Client: Which surface of the target does this minibinder cover?

Consultant: The target is a DUF2004 domain-containing protein from Dactylosporangium. The binder's first two helices lie across a target helix, the neighbouring strands and a loop. All structures and binding outcomes here are computed, so they may be mistaken.

Client: These are the sequences.

Target: MTSNVWETTIECAGRTVAVDLWFNDAPPDAAAQDRVARFTADADEFDRAARRAIREDPVLGEYLEHHVDDLGEEPSDEETFLRRLHLVRIGLYPGEPDRCACFDYTTGRDVTDCLVAVRFDARGAVTGLAMES

Starting binder: MPEKTREEREREVRRFATLLRILYEIFAKFARIAEENRGNREIYDEAVRQMNGLLAFFNSYAERPPPEVRELADELSREAEELYRRVRG

Co-folded model of the target and the binder:
């Protein structure tokens, strides 16, 4: 039903990053607790993995061609985009082992302007990537 | 390599301490909300409900801490109990 969301921040990649912990009314089991601990304590590792997945995504070039005006820079290219891209929020869903973490990236300052979301499963593998405008 | 290396153990300890502090931090935030809103039944009751959920999670997680962080777990447990008592008092 309606999930409880607990909010905090952590330091990751030299930035303060928002963390949202989503769970149902029941406390997570030990495995779910360990997943939350791993994604928060080792966030730098997962940030590097997420950035690698974004860089390697075959649709990145096409995405940038359609959204060059949103970057507000000249010239707009993959290197400039990736350099400006930074993590602003981590969503943790400990009850969903196939999609237990979501790392949200933007080139701006506002979390509501998330451009790229990278999802992880319980093994820490990237299982999804979404780019939006 | 045999069992856990020293680095693996240190990482596990760090992960445990990290989540323990996060749970306490969120719990303490709701304690402040409850104390600031004693005159607002809806806000106070919601904050206490969140504190009860966080305390349940915290106590479950802190029940068997790694030895390296047992003192931290005990300290945060005492502080959480003190805050809860202050809110409900």
């Amino acid at each position: 039903m309606t999930s409880n969301v607990w909010e905090t921040t952590i330091e990751c990649a030299g930035r303060t990053v928002a963390v949202d912990l989503w769970f149902n009314d029941a406390p997570p089991d030990a495995a779910a607790q360990d997943r939350v601990a791993r994604f928060t304590a080792d966030a730098d590792e997962f940030d590097r993995a997420a950035r690698r997945a974004i860089r390697e995504d075959p649709v990145l070039g096409e995405y940038l061609e359609h959204h060059v005006d949103d970057l507000g820079e000249e010239p707009s290219d993959e290197e400039t985009f990736l350099r400006r891209l930074h993590l602003v929020r981590i969503g943790l869903y400990p009850g969903e082992p196939d999609r237990c973490a979501c790392f949200d990236y933007t080139t701006g300052r506002d979390v509501t302007d998330c451009l790229v979301a990278v999802r992880f499963d319980a093994r820490g593998a990237v299982t999804g990537l979404a780019m939006e405008s | 390599m045999p069992e856990k290396t020293r680095e693996e153990r240190e990482r596990e300890v760090r992960r445990f301490a990290t989540l323990l502090r996060i749970l306490y931090e969120i719990f303490a935030k709701f304690a402040r909300i409850a104390e600031e809103n004693r005159g607002n039944r809806e806000i106070y009751d919601e904050a206490v409900r969140q504190m009860n959920g966080l305390l349940a999670f915290f106590n479950s997680y802190a029940e068997r801490p790694p030895p390296e962080v047992r003192e931290l777990a005990d300290e945060l447990s005492r502080e959480a109990e003190e805050l809860y008592r202050r809110v409900r008092g």

The first trial is F57W, in the binder's second helix, where phenylalanine touches the target's W6, P28 and Q33. What happens?

Consultant: The modelled interface improves. Tryptophan keeps those contacts and adds the target's L21 and P27, so its larger ring probably fills this mostly nonpolar patch better. F57W carries forward.

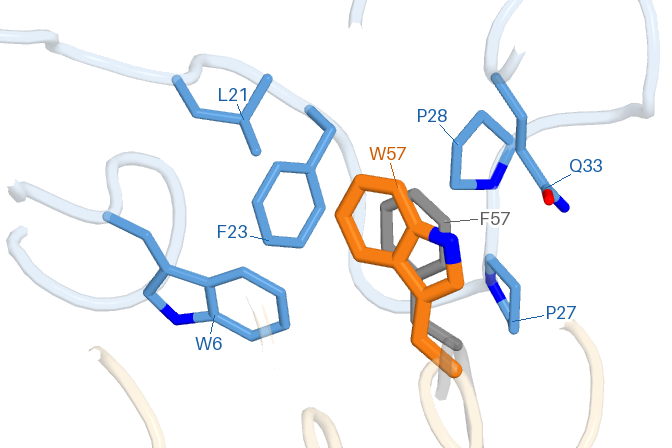
F57W beside target W6, L21, P27, P28 and Q33, with the old side chain gray, the new one orange and target residues blue. Only one of the repeated predictions is pictured each time, with dashes for its possible hydrogen bonds; a bond that most other predictions lack is treated as absent in the text.

Client: Next is R15K/L19V/E25L, in the first helix. R15 lies along target A37, R38 and A41 and pairs with D42; L19 touches target Q33 and A37; E25 hydrogen-bonds to target T8.

Consultant: This ranks far worse and is dropped. Lysine switches the salt bridge to target D34, valine reaches only A37, and leucine loses the T8 bond. Any of these could contribute.

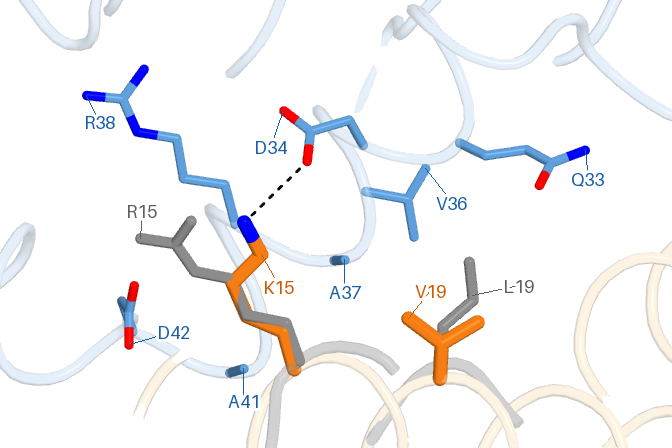
R15K and L19V near target Q33, D34, A37 and D42.

Client: What about S77T, in the third helix, where serine makes no lasting contact with the target?

Consultant: The ranking hardly moves. Threonine also stays clear of the target, which probably explains why. S77 remains.

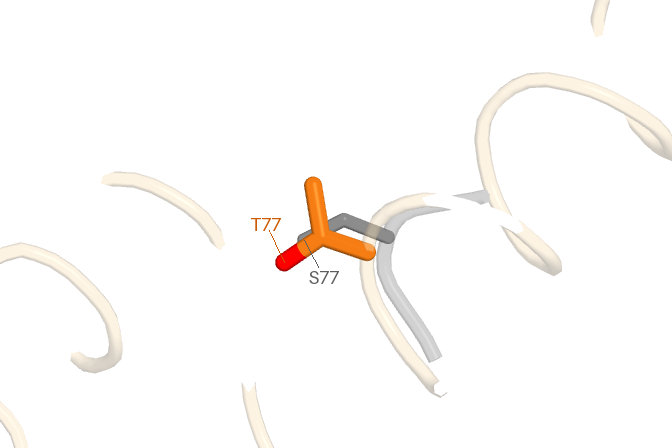
S77T, with no target residue near enough to draw.

Client: And R14K/I22A/K29H, in the first helix? R14 bonds to target A41's backbone and pairs with D42, I22 rests against target T40, and K29 grazes target E7.

Consultant: It ranks far worse and is discarded. The binder cannot be placed reliably, so there are no new contacts to interpret and no single replacement to blame.

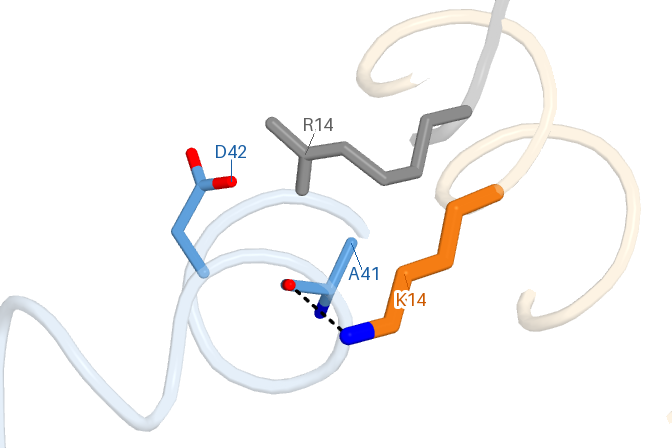
R14K beside target A41 and D42.

Client: L54A shortens a second-helix leucine that touches target W6. How does that fare?

Consultant: It ranks better and joins F57W in the best design so far. Alanine still touches W6, while binder I26 loses target T8. A smaller side chain may let the helix settle around W6, though the contacts alone don't explain the gain.

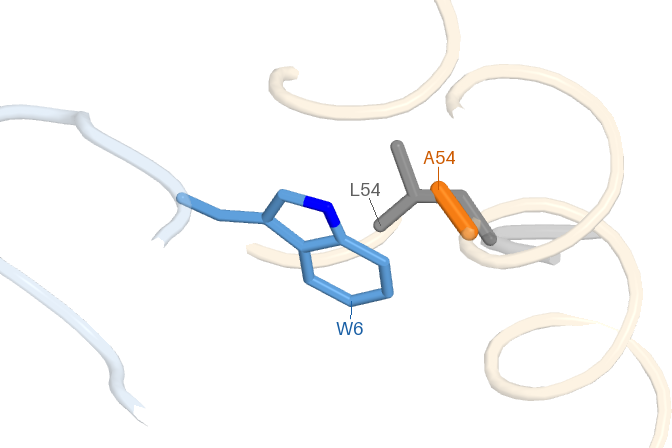
L54A next to target W6.

Client: Now Y44F/G53L/P65V. Second-helix G53 only brushes target W6, while Y44 in that helix and P65 in the following loop have no persistent target contacts.

Consultant: The modelled interface improves, and all three carry forward. L53 nestles against W6; F44 and V65 stay off the target. Binder R49 and Q50 gain hydrogen bonds to target N4, and binder R64 meets target A30. Covering W6 or steadying the helix by replacing glycine could help, but no replacement is isolated.

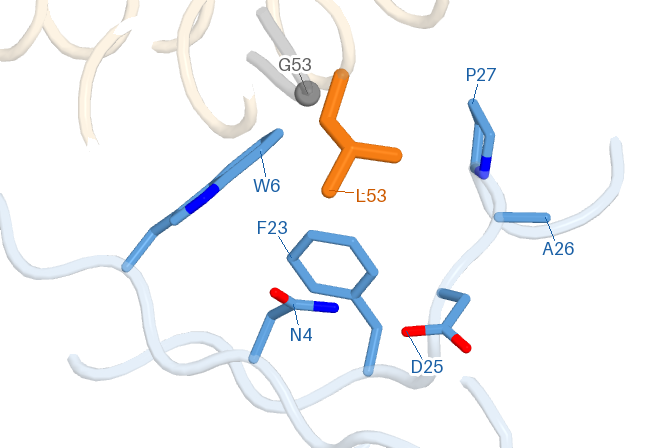
G53L near target N4, W6, F23 and P27.

Client: What does R14Q/K29A/Y61Q do? R14 now just grazes target A41, K29 bonds to target E7's backbone, and second-helix Y61 leans on target Q33.

Consultant: The modelled interface deteriorates, so none is kept. Q14 still grazes A41, and A29 loses the backbone bond. Q61 touches and hydrogen-bonds to Q33, but binder R64 loses its own bond there. The new bond may simply fail to repay the losses.

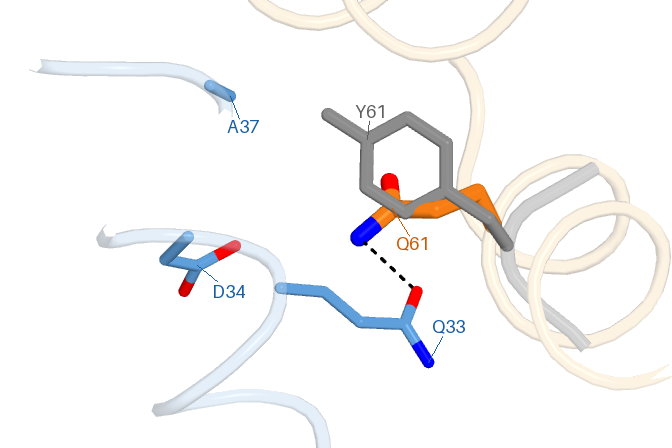
Y61Q beside target Q33, D34 and A37.

Client: R49M replaces the second-helix arginine that hydrogen-bonds to target N4. Does it matter?

Consultant: The design ranks about the same, and R49 stays. Methionine makes no lasting target contact, suggesting that this bond contributes little.

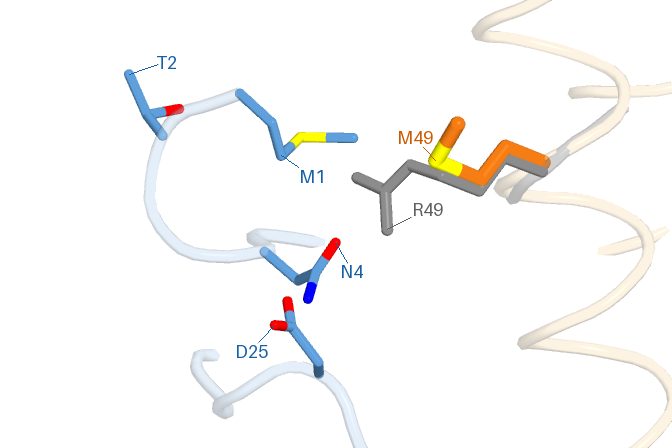
R49M near target T2, N4 and D25.

Client: Then R14E/R15Y/L23P, in the first helix. R14 brushes target A41, R15 lies along target A37, R38 and A41 while pairing with D42, and L23 grazes target W6.

Consultant: The result ranks far worse, with no dependable binding arrangement, and is set aside. Removing positive charge and adding negative charge near D42 could hurt, as could a helix-breaking proline; their effects cannot be separated.

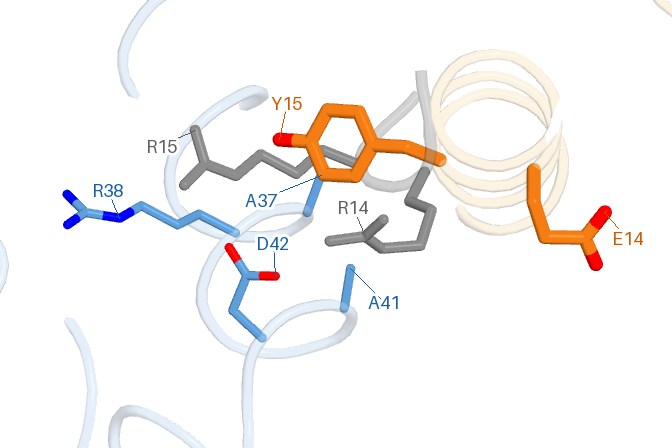
R14E and R15Y near target A37, R38, A41 and D42.

Client: How about R14A/T18R/Y61F? R14 skims target A41, first-helix T18 sits against target T40 and A41, and Y61 touches target Q33.

Consultant: This ranks worse and is not retained. A14 is out of contact, R18 touches A41 and bonds to T40's backbone, and F61 still meets Q33. Binder S60 gains a bond to Q33, but binder L19 and W57 lose touch with it. That looser packing may be the cost, whichever replacement causes it.

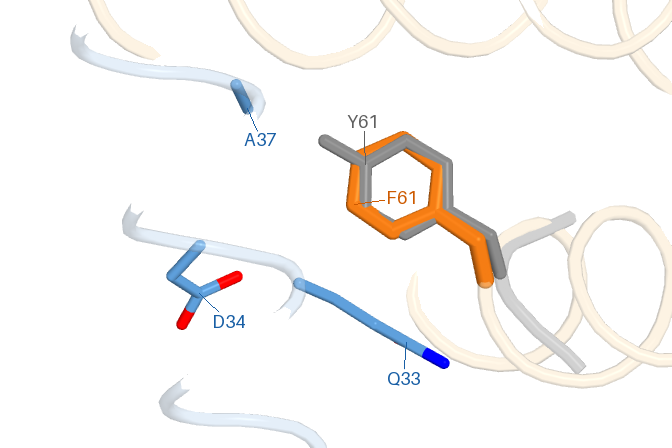
Y61F beside target Q33, D34 and A37.

Client: Q50L/Y61T/R64A changes the second helix. Q50 hydrogen-bonds to target N4 and W6, and Y61 touches target Q33. R64 contacts target A30, bonds to Q33 and pairs with D34.

Consultant: The modelled interface deteriorates sharply, and the best design so far stands. L50 only grazes W6, T61 scarcely reaches Q33, A64 contacts nothing steadily, and binder W57 loses target L21. Leucine and alanine cannot make the old side-chain bonds, and the combined losses probably explain the drop.

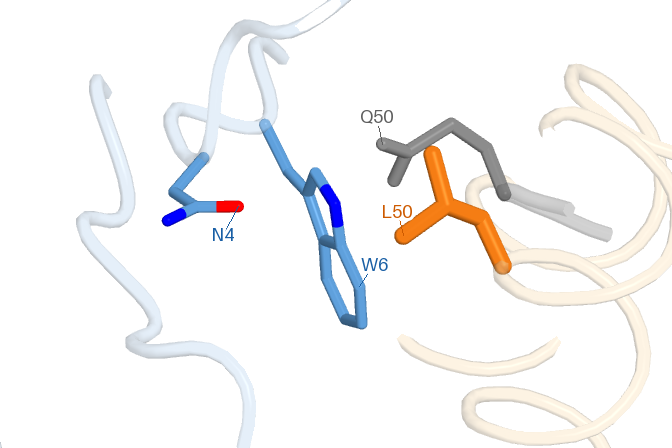
Q50L beside target N4 and W6.

Client: And L23N/R49Y/Y61F? L23 lightly touches target W6, R49 bonds to target N4, and Y61 rests against target Q33.

Consultant: It ranks far worse and is dropped. N23 loses contact, Y49 bonds to target D25 instead, and F61 keeps Q33. These small changes don't explain so large a fall. Polar asparagine might disturb the binder's own packing, but that is a guess.

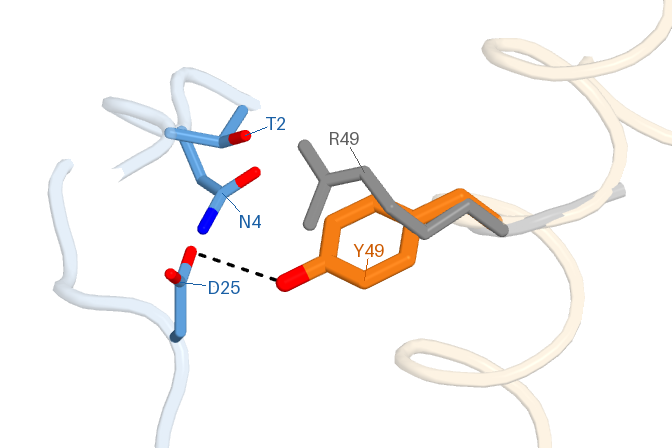
R49Y near target T2, N4 and D25.

Client: What follows from I26R? That first-helix isoleucine lies against target W6.

Consultant: The design ranks worse, so I26 stays. Arginine reaches target L21 and F23, bonding to L21's backbone, and the binder shifts. Despite new contacts from binder I22 and L23, R15 loses target A37, T18 loses target A41, and K29 loses its bond to target E7. A long, charged side chain seems a poor fit for this nonpolar spot.

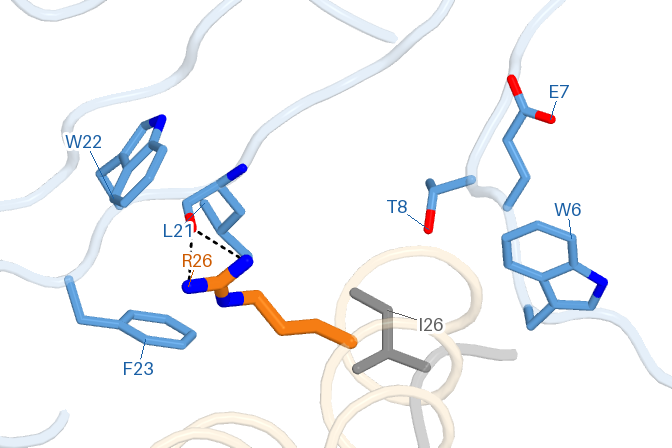
I26R among target W6, E7, L21 and F23.

Client: L53I swaps the leucine touching target W6 for its isomer. What is predicted?

Consultant: The ranking is essentially unchanged, and L53 remains. Isoleucine touches target W6, F23 and D25, while binder A56 and S60 reach target P27 and S60 bonds to target Q33. Binder R49 and Q50 lose their bonds to target N4, so gains and losses may cancel.

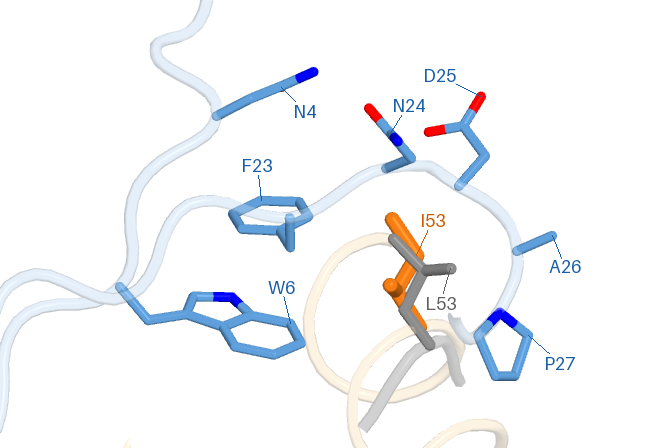
L53I near target N4, W6, F23, D25 and P27.

Client: And L53N, putting a polar side chain in place of that same leucine beside target W6?

Consultant: It too ranks about the same and is not adopted. Asparagine still touches W6; binder S60 gains a bond to target Q33, and binder W57 loses target F23. Apparently this position need not be hydrophobic.

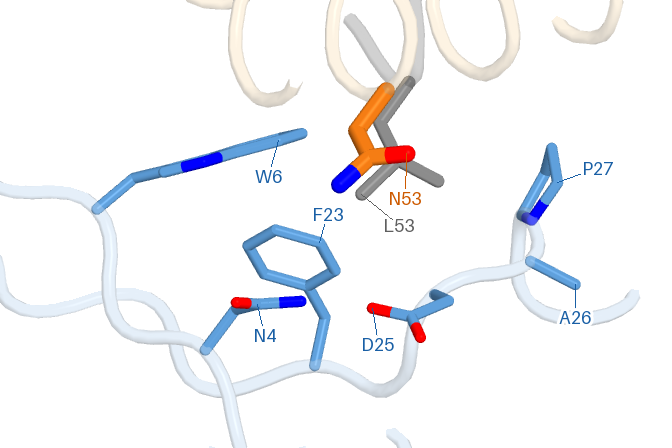
L53N near target W6, F23 and P27.

Client: T18V removes the hydroxyl from the threonine against target T40 and A41. What then?

Consultant: The modelled interface holds level, so T18 stays. Similarly shaped valine keeps both contacts, and binder R14 regains its bond to A41's backbone. Shape probably matters more here than the hydroxyl.

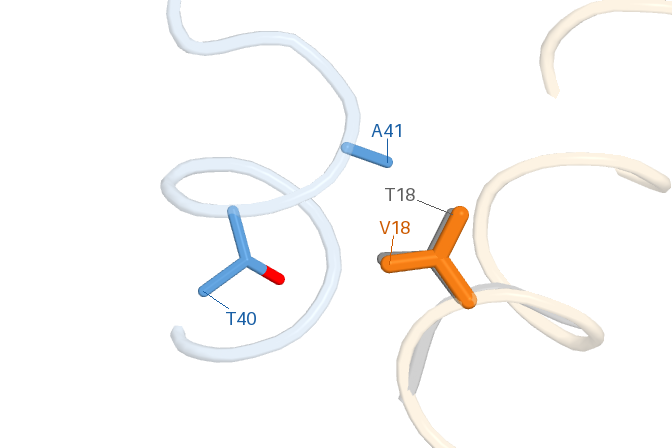
T18V beside target T40 and A41.

Client: What about L19D, where the first-helix leucine touches target Q33, V36 and A37?

Consultant: The modelled interface deteriorates greatly. Aspartate keeps A37 and hydrogen-bonds to target T40, but loses Q33 and V36. Burying a short, charged group against this largely nonpolar helix face probably costs more than the bond returns. L19 stays.

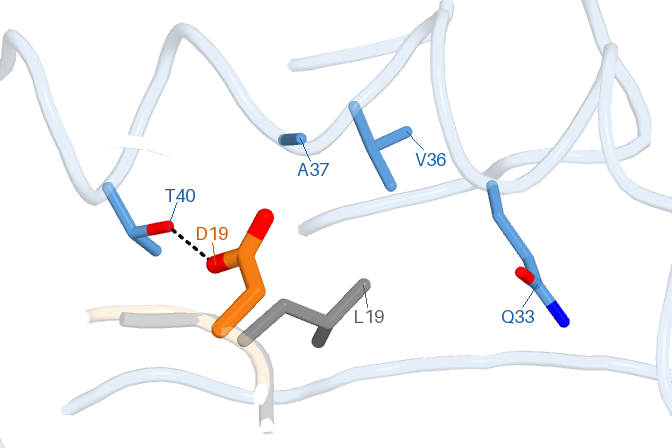
L19D among target Q33, V36, A37 and T40.

Client: Which design comes out best overall?

Consultant: The one carrying Y44F/G53L/L54A/F57W/P65V. It ranks far better than the start, and its interface is predicted with confidence.

Final binder: MPEKTREEREREVRRFATLLRILYEIFAKFARIAEENRGNREIFDEAVRQMNLALAWFNSYAERVPPEVRELADELSREAEELYRRVRG

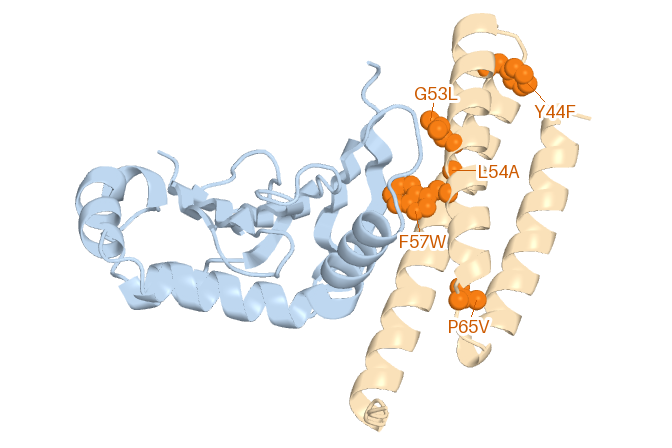
The whole final complex, with the target pale blue, the binder pale orange and side chains that differ from the start as orange spheres.

Client: So what does this target want from a binder?

Consultant: The predictions favor close, mostly nonpolar packing around target W6: a large aromatic at binder position 57, a small side chain at 54 and hydrophobic I26. Position 53 accepts leucine, isoleucine or asparagine. Against the target helix, they favor leucine at 19 and a compact threonine or valine at 18.

Polar contacts border this core: binder R11 and R15 with target D42, K29 with target E7's backbone, Q50 with target N4 and W6, and R64 with target Q33 and D34. These and binder Y61 look worth keeping, though none is changed on its own, whereas R49's bond appears dispensable. The predictions argue against aspartate at 19, arginine at 26, and giving up nonpolar packing for an extra hydrogen bond.